# Reading a Nanobody Interface on a Helical Target, Swap by Swap

The surface in question is a helical face of a UvrB/UvrC motif-containing protein from Amycolatopsis, and the binder covering it is a nanobody. Structures and effects alike are computed, by comparing how a structure prediction model scores each interface; nothing here is measured.

Target sequence: MPPCGPAVEIEALTSEIAEYRRRKEAAVDAQEYTQAALIRDKEKAVERRRSELIREWAATVDPVDLAEAVVSLREMVAILRRT

Starting binder sequence: QVQLVESGGGLVQAGGSLRLSCAASGSSISGYDVGWYRQAPGKQREVVATSISGLSTAYADSVKGRFTISRDNDKNTVDLQMNNLKPEDTADYYCRAARYTGSTLTYSYWGQGTQVTVSS

Folding the sequences together gives this model.
């Protein structure tokens, strides 16, 4: 069961990426293109960090254990959507 | 309503340092994205450094490693430490405070500016 260590950090980075995207859109809408460009660079840096964590995590887990974790997440999401 | 007043500009030789200060009044800058912008004659205003509320700081590539933005919510100030100044840093420098609701910019305030001149 490999998701415990990095899952919280990956979710935090995912939330951070979404916030940067919202701020980037607001800057574009305000025609502040230099500000939007800086926000995009930060967004991309966080995306790279998240990808790196996912790759590091995947490299340390048994492929069978990883496959089981993905199935479990999909099952949990399906249950939540029905309720 | 936020009012912003810049100070600390002046004439400095290349390689020197200056510290700009932005004093906010009227409301706390807590919750605002605060930053420094600059405009050289004949050029568009550009962001230099920004402290994005709840996230991080970002810097223009031309100033990375030389400039540092800092905010003090208790003193209601936003400072820009400028080191290793170059003639191309010569500009009017403006403080800005911006507040967002979701993806919408709801408030945006600018200071009057402070001139920085870097001689070679």
């Amino acid at each position: 069961m490999p998701p415990c260590g990095p899952a919280v950090e990956i979710e935090a980075l995912t939330s951070e990426i979404a916030e940067y995207r919202r701020r980037k859109e607001a800057a574009v809408d305000a025609q502040e293109y230099t500000q939007a460009a800086l926000i995009r660079d930060k967004e991309k840096a966080v995306e790279r960090r998240r990808s790196e964590l996912i790759r590091e995590w995947a490299a340390t887990v048994d492929p069978v254990d990883l496959a089981e974790a993905v199935v479990s997440l999909r099952e949990m999401v399906a249950i939540l959507r029905r309720t | 309503q936020v009012q912003l007043v810049e100070s600390g500009g002046g004439l400095v030789q290349a390689g020197g340092s200056l510290r700009l200060s932005c004093a906010a009044s009227g409301s706390s800058i807590s919750g605002y994205d605060v930053g420094w912008y600059r405009q050289a004659p004949g050029k568009q205003r550009e962001v230099v450094a920004t402290s994005i509320s709840g996230l991080s700081t970002a810097y223009a590539d031309s100033v990375k490693g030389r400039f540092t933005i800092s905010r003090d919510n208790d003193k209601n100030t936003v400072d820009l430490q400028m080191n290793n100044l170059k003639p191309e840093d010569t500009a009017d420098y403006y403080c800005r405070a911006a507040r967002y609701t979701g993806s919408t910019l709801t408030y945006s305030y600018w200071g009057q500016g402070t001139q920085v001149t870097v001689s070679s």

The covered surface mixes charge with grease. One helical stretch of the target offers E16, E19, Y20, R23 and A26; a loop holds E32; a second helical stretch offers Q35, L38 and K42. In the starting model, the binder's D33 (CDR1) forms a salt bridge with target R23, and its R96 (CDR3) forms one with target E32. Binder L55 (CDR2) lies against E16, E19 and Y20, while binder Y100 (CDR3) covers R23 and A26. Framework residue Y37 hydrogen-bonds to Q35.

Each variant below is compared with the parent, meaning the best design so far. Try to answer each question before reading on.

## I52F + T106R

Q: Following I52->F + T106->R, how does the variant compare with the parent in its binding to the target?

A: It is predicted to bind far better, and it becomes the new parent. I52, in CDR2, only grazes target Y20, R23 and I39. F52 sits firmly against all three and reaches L38 as well. The larger, aromatic side chain probably suits this mostly greasy patch. Position 106, in CDR3, has no lasting target contact before or after, so the model offers no direct role for the arginine. The two swaps arrive together, and their shares cannot be separated.

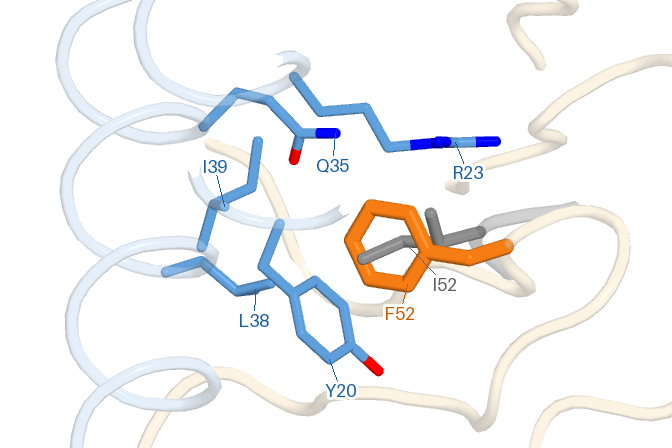
Close-up of I52->F, with the old side chain in gray, the new one in orange and target residues Y20, R23, Q35, L38 and I39 in blue. Each close-up shows one of several predicted models, with close polar atoms joined by dashes; the text goes by what most predictions agree on, which may be fewer bonds.

## A58D + Y100F

Q: Can A58->D + Y100->F be regarded as beneficial for engagement of the target?

A: No, the pair is predicted to be strongly detrimental, and the parent stays. In the parent, A58 (CDR2) rests against target L38 and K42, and Y100 (CDR3) covers R23 and A26. The variant's complex is not modelled reliably enough to read new contacts. A plausible reason is that aspartate puts a charge beside greasy L38, though nearby K42 could have offset it. Y100->F removes only a hydroxyl, and its share is unknown.

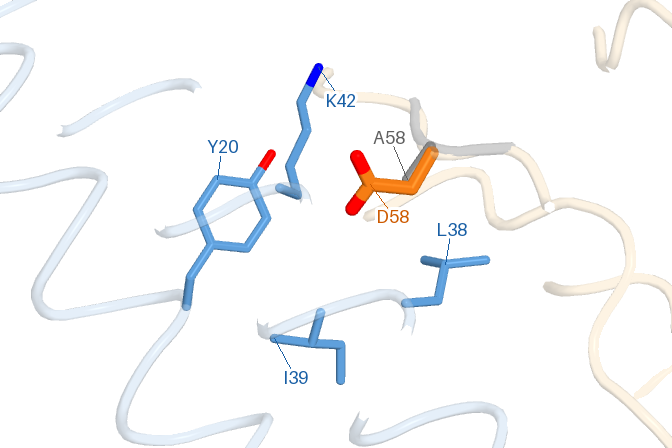
Close-up of A58->D, the variant laid onto the earlier design's pose, with target residues Y20, L38, I39 and K42.

## S56G + T104S

Q: Is S56->G + T104->S a gain-of-affinity change?

A: Yes, predicted affinity improves, and the variant becomes the parent. S56, in CDR2, hydrogen-bonds to target Y20 and K42. G56 has no side chain to do this, but its backbone still hydrogen-bonds to Y20. In CDR3, residue 104 brushes target A26 both before and after. The contacts do not explain the gain: on paper, one hydrogen bond is lost and nothing obvious replaces it.

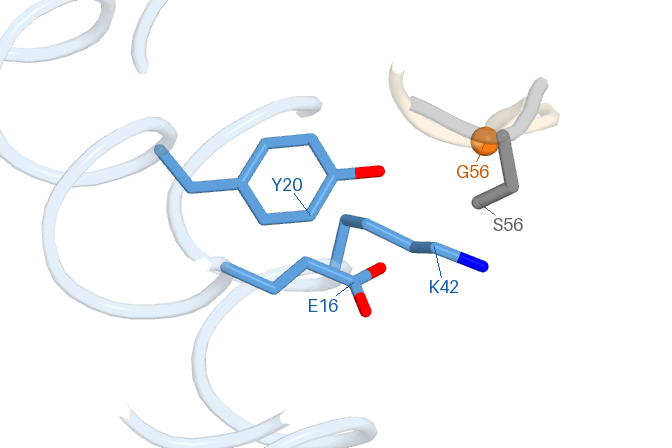
Close-up of S56->G, with target residues E16, Y20 and K42.

## S53R + L55R + Y100R + G102A

Q: Indicate whether S53->R + L55->R + Y100->R + G102->A raises, lowers or preserves binding to the target.

A: It lowers predicted binding by a large margin, and the parent is kept. In the parent, L55 (CDR2) lies against target E16, E19, Y20 and R23, and Y100 (CDR3) against R23 and A26. S53 (CDR2) and G102 (CDR3) merely graze R23 and R22. No trustworthy arrangement emerges for the variant. Three added positive charges around R23 probably repel it, even with E16 and E19 close to position 55. The four swaps cannot be ranked by blame.

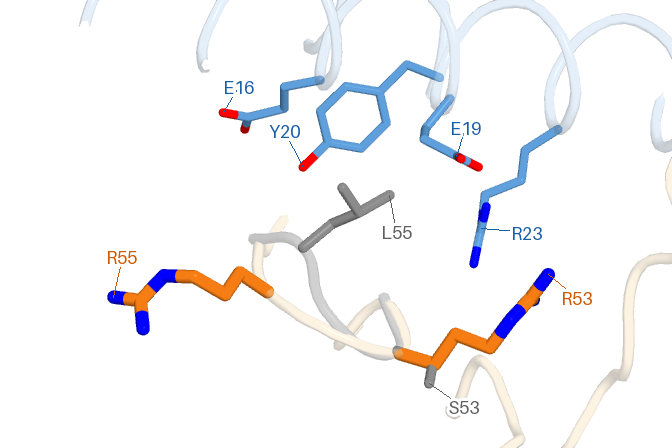
Close-up of L55->R and S53->R, the variant laid onto the earlier design's pose, with target residues E16, E19, Y20 and R23.

## A58W + A98L

Q: Following A58->W + A98->L, how does the variant compare with the parent in its binding to the target?

A: It is predicted to bind far worse, so the parent stays. Yet both new side chains find partners. W58 (CDR2) lies against target L38 and hydrogen-bonds to D41, although A58's contact with K42 goes. L98 (CDR3) rests on Q35, where A98 touches nothing lasting. The binder shifts, however, and other contacts disappear: D33 against R23, V47 against T34, and T50's hydrogen bond to Q35. Those losses may outweigh the gains.

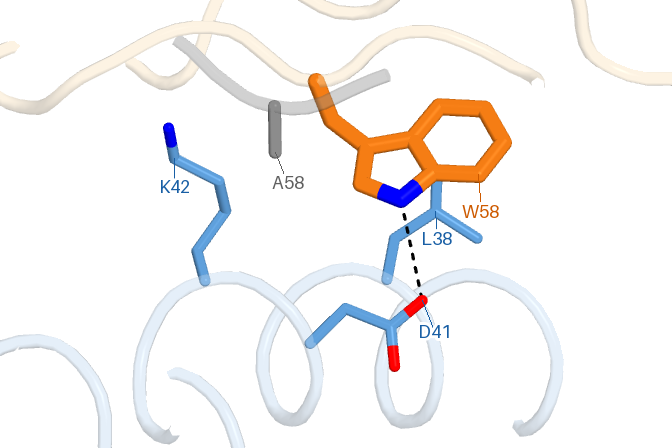
Close-up of A58->W, with target residues L38, D41 and K42.

## D33F + T57L

Q: Can D33->F + T57->L be regarded as beneficial for engagement of the target?

A: No, it is predicted to be strongly detrimental, and the parent carries on. D33, in CDR1, forms a salt bridge with target R23. T57, in CDR2, hydrogen-bonds to K42 through its backbone. The variant gives no dependable complex. Phenylalanine has no charge with which to pair with R23, which probably contributes. Leucine at 57 still has a backbone, so its effect is harder to judge.

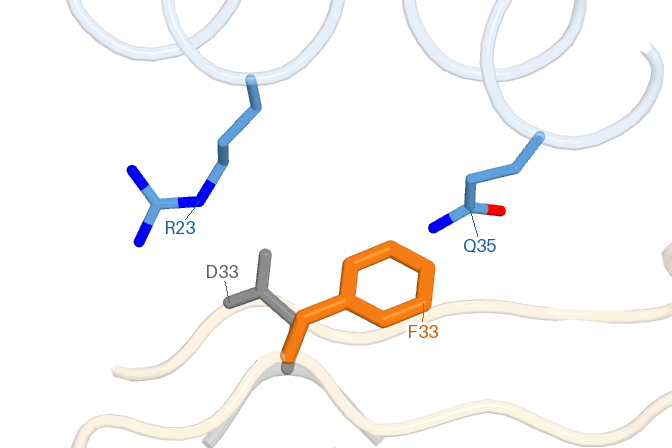
Close-up of D33->F, the variant laid onto the earlier design's pose, with target residues R23 and Q35.

## F52L + S53P

Q: Is F52->L + S53->P a gain-of-affinity change?

A: No, it reduces predicted affinity sharply, and the parent is unchanged. F52 (CDR2) lies against target Y20, R23 and I39; its neighbor S53 only grazes R23. With both replaced, the model no longer settles on a credible complex. Leucine is greasy but lacks the aromatic ring, which may matter beside Y20 and R23. Proline also stiffens the loop, so neither swap can be singled out.

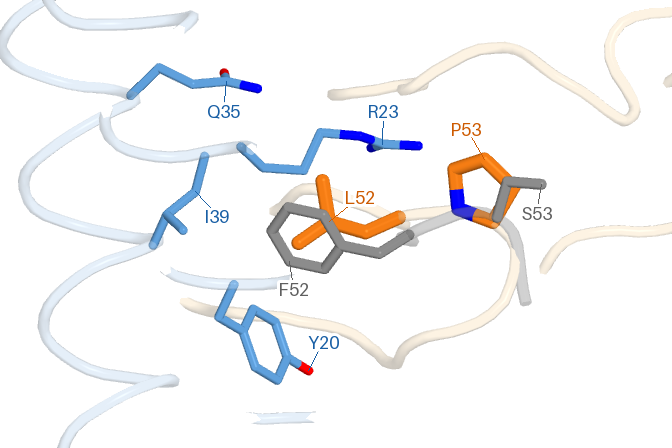
Close-up of F52->L and S53->P, with target residues Y20, R23, Q35 and I39.

## D33N + Y59H

Q: Indicate whether D33->N + Y59->H raises, lowers or preserves binding to the target.

A: It lowers predicted binding by a large margin; the parent stays. D33 (CDR1) pairs with target R23, while Y59 (CDR2) just skims L38. The variant's placement is too uncertain to describe. Asparagine is close to aspartate in size but neutral, so the salt bridge cannot form, and that is the likeliest cost. The histidine swap comes along with it, so the case is not clean.

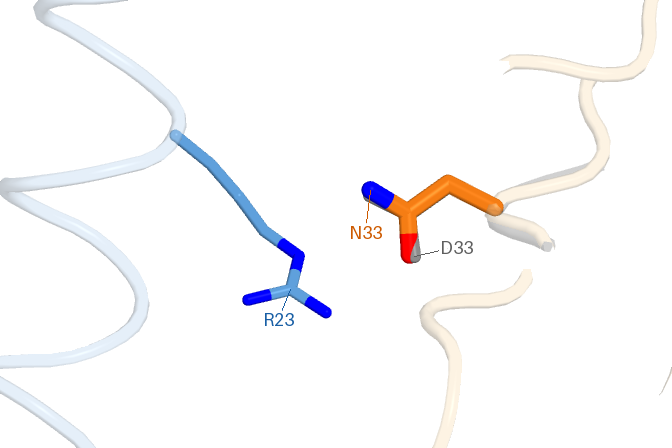
Close-up of D33->N, the variant laid onto the earlier design's pose, with target residue R23.

## S53P + A58D + T101I + G102T

Q: Following S53->P + A58->D + T101->I + G102->T, how does the variant compare with the parent in its binding to the target?

A: It is predicted to bind far worse, and the parent remains. Of the four positions, only A58 (CDR2) has substantial contact, against target L38 and K42. S53 (CDR2) grazes R23, G102 (CDR3) grazes R22, and T101 (CDR3) has no lasting partner. The new complex is not resolved with any certainty. A charged aspartate beside L38 is again a reasonable suspect, but proline at 53 is another, and the swaps are not separated.

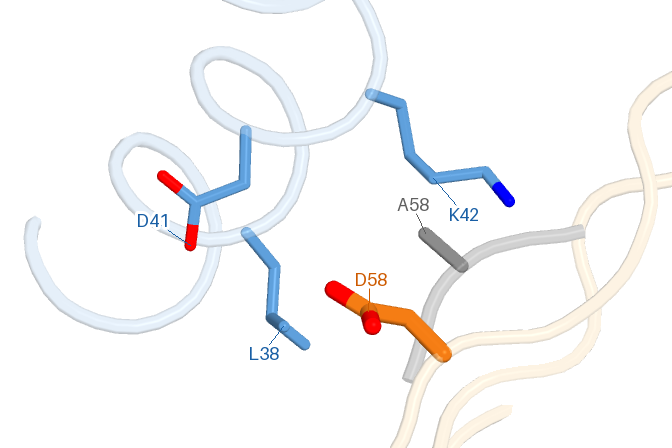
Close-up of A58->D, with target residues L38, D41 and K42.

## D33R + S53G

Q: Can D33->R + S53->G be regarded as beneficial for engagement of the target?

A: No, it is predicted to be strongly detrimental, and the parent holds. D33 (CDR1) forms its salt bridge with target R23, and S53 (CDR2) lightly touches the same residue. The model finds no reliable fit for the variant. Arginine at 33 reverses the charge, so attraction to R23 likely becomes repulsion. Glycine at 53 removes a small side chain with little contact, though its flexibility could also play a part.

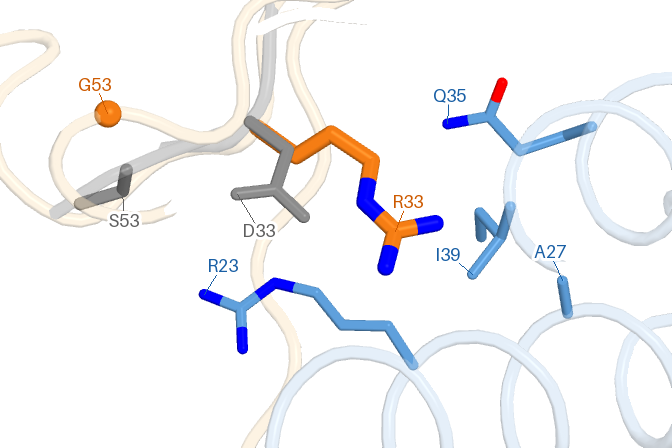
Close-up of D33->R and S53->G, the variant laid onto the earlier design's pose, with target residues R23, A27, Q35 and I39.

## F52S + L55I + G56K + S103K

Q: Is F52->S + L55->I + G56->K + S103->K a gain-of-affinity change?

A: No, predicted affinity drops heavily, and the parent stays in place. Every position here has a job. In CDR2, F52 lies against target Y20, R23 and I39, L55 covers E16, E19, Y20 and R23, and G56 hydrogen-bonds to Y20 through its backbone. In CDR3, S103 hydrogen-bonds to E25 and, backbone to backbone, to A26. The variant's contacts cannot be read. Small, polar serine probably cannot fill the place of F52's ring, but four swaps at once leave the blame shared.

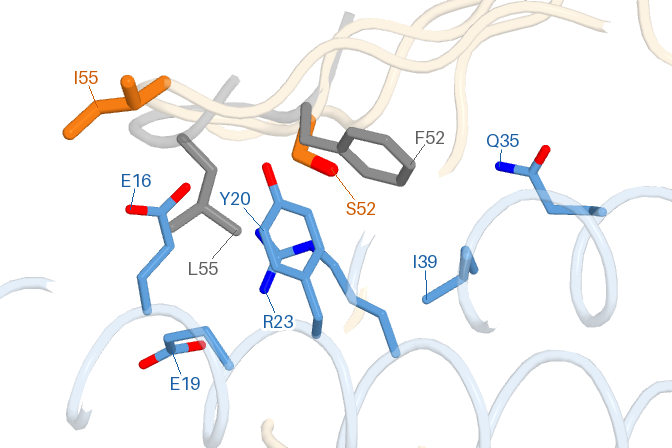
Close-up of L55->I and F52->S, the variant laid onto the earlier design's pose, with target residues E16, E19, Y20, R23, Q35 and I39.

## T57H + A58S + G102D + S104G

Q: Indicate whether T57->H + A58->S + G102->D + S104->G raises, lowers or preserves binding to the target.

A: It lowers predicted binding by a large margin, and the parent is retained. The binder now sits differently on the target. T57's backbone hydrogen bond to K42 is gone, and H57 only skims R23. A58's contact with L38 and K42 gives way to S58 lightly touching E19 and R23. In CDR3, D102 and G104 have no lasting partner, where G102 and S104 had slight ones. The lost CDR2 contacts fit the result, but which swap displaces the binder is unclear.

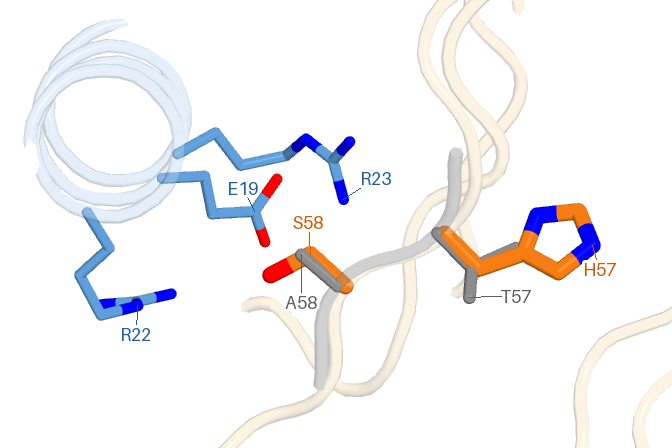
Close-up of A58->S and T57->H, the old binder laid onto the new pose, with target residues E19, R22 and R23.

## S103E + L105I

Q: Following S103->E + L105->I, how does the variant compare with the parent in its binding to the target?

A: It is predicted to bind comparably, so the parent is not replaced. S103 (CDR3) hydrogen-bonds to target E25 and pairs backbone to backbone with A26. E103 instead brings a negative charge close to E25, which should be unfavorable. Meanwhile L105 (CDR3), which only grazes A26 and A30, becomes I105, which sits properly against A26. The two changes may cancel, though no variant tests them apart.

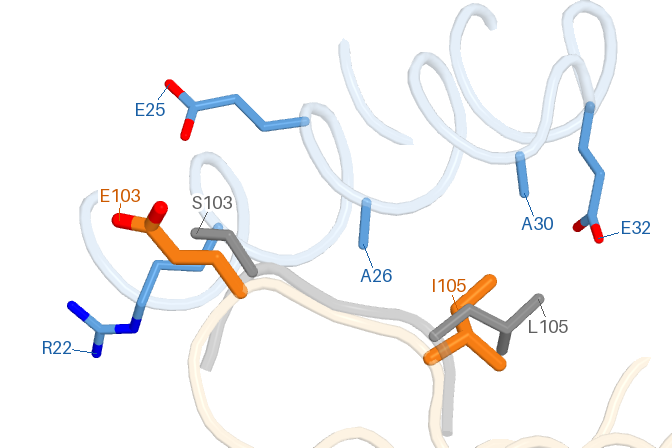
Close-up of S103->E and L105->I, with target residues R22, E25, A26, A30 and E32.

## A58W + A98L + R99K + L105N

Q: Can A58->W + A98->L + R99->K + L105->N be regarded as beneficial for engagement of the target?

A: Yes, it is predicted to be beneficial, and the variant becomes the parent. W58 (CDR2) lies against target L38 and K42 and hydrogen-bonds to D41. In CDR3, L98 covers E32 and Q35, Y100 gains A27, and R106 gains A30; F52 in CDR2 gains K42. The shift still costs D33's packing against R23, V47's contact with T34 and T50's hydrogen bond to Q35.

A58->W + A98->L alone, from this same parent, is far worse, so the difference lies in adding R99->K and L105->N. Yet K99 has no lasting target contact and N105 only brushes A30. The contacts do not show how these two help.

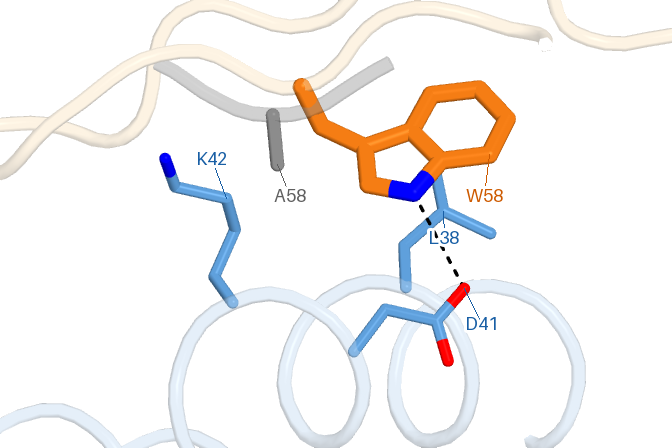
Close-up of A58->W, with target residues L38, D41 and K42.

## T57W + Y100D

Q: Is T57->W + Y100->D a gain-of-affinity change?

A: No, it reduces predicted affinity greatly, and the parent stands. Y100 (CDR3) now spreads across target R23, A26, A27, A30 and E32, and T57 (CDR2) keeps its backbone hydrogen bond to K42. The variant yields no believable complex. Aspartate is too small to cover what the tyrosine ring covers, a likely cost. Bulky tryptophan at 57 may add to it.

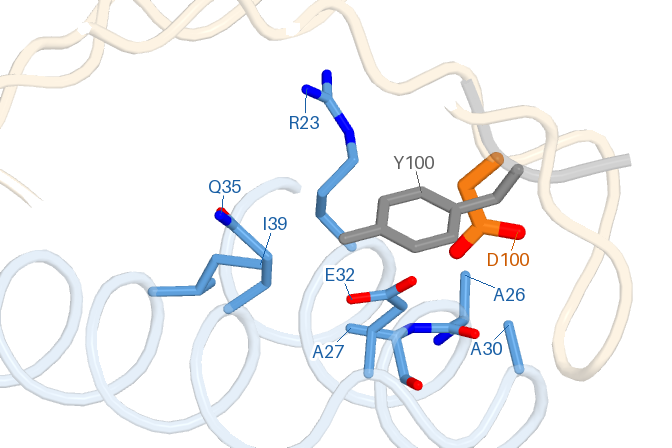
Close-up of Y100->D, the variant laid onto the earlier design's pose, with target residues R23, A26, A27, A30, E32, Q35 and I39.

## S53W + L55R + R96Q + S104I

Q: Indicate whether S53->W + L55->R + R96->Q + S104->I raises, lowers or preserves binding to the target.

A: It lowers predicted binding by a large margin, and the parent is kept. In CDR2, S53 hydrogen-bonds to target R23 through its backbone and L55 lies against E19 and Y20. In CDR3, R96 forms a salt bridge with E32, and the S104 side chain hydrogen-bonds to the backbone of D29. No new contacts can be trusted. Neutral glutamine cannot keep the salt bridge, which probably hurts, but all four positions were engaged.

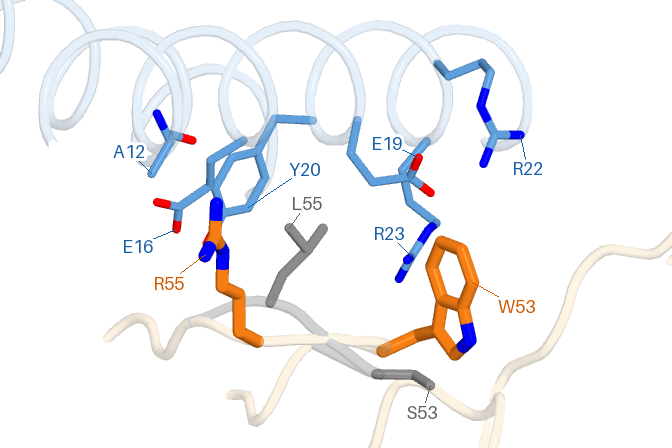
Close-up of L55->R and S53->W, the variant laid onto the earlier design's pose, with target residues A12, E16, E19, Y20, R22 and R23.

## The Best Design

The best design is the variant that brought in A58->W + A98->L + R99->K + L105->N, on top of I52->F + T106->R and S56->G + T104->S. It is predicted to bind far better than the starting binder. In its model, R106 also forms a salt bridge with target E32.

Final binder sequence: QVQLVESGGGLVQAGGSLRLSCAASGSSISGYDVGWYRQAPGKQREVVATSFSGLGTWYADSVKGRFTISRDNDKNTVDLQMNNLKPEDTADYYCRALKYTGSSNRYSYWGQGTQVTVSS

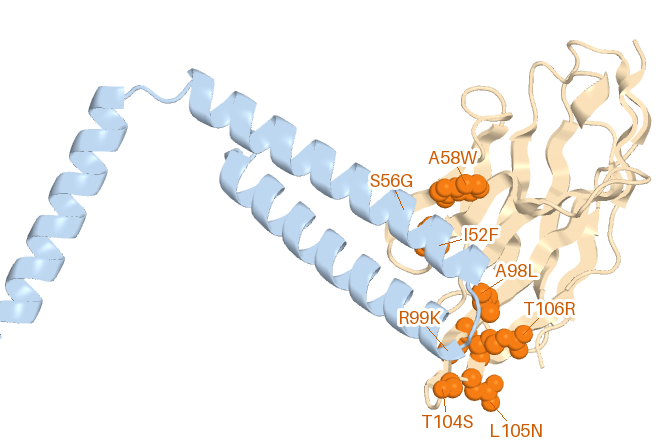
The whole final complex, with the target in pale blue, the binder in pale orange and the side chains that differ from the start shown as orange spheres.

## What This Target Wants from a Binder

The predictions favor matching charge at two points. Position 33 wants a negative side chain facing target R23: phenylalanine, asparagine and arginine all fare far worse, each with a companion swap. Position 96 holds a positive charge against E32, and its one replacement, glutamine, fails in a crowded variant.

Between these points, the target favors grease and rings. Position 52 does best with phenylalanine, near Y20, L38 and I39; leucine and serine both appear in losing variants. Leucine suits position 55, where arginine fails twice and isoleucine once, always in company. Tyrosine suits position 100, where phenylalanine, arginine and aspartate each appear in a losing variant.

Position 58 teaches caution. Tryptophan can reach L38, D41 and K42, but it pays off only when the CDR3 changes R99->K and L105->N accompany A98->L. Aspartate and serine there do poorly. Around it, glycine at 56 is well tolerated while lysine is not, and the backbone at 53 and 57 supplies hydrogen bonds, with no replacement tried at either position succeeding.

What to avoid, then, is extra positive charge near R23, lost charge at 33 or 96, and small or polar side chains where rings now sit. Most of these swaps were tested in groups, so they are leanings rather than rules, and whether any of these designs truly binds remains unknown.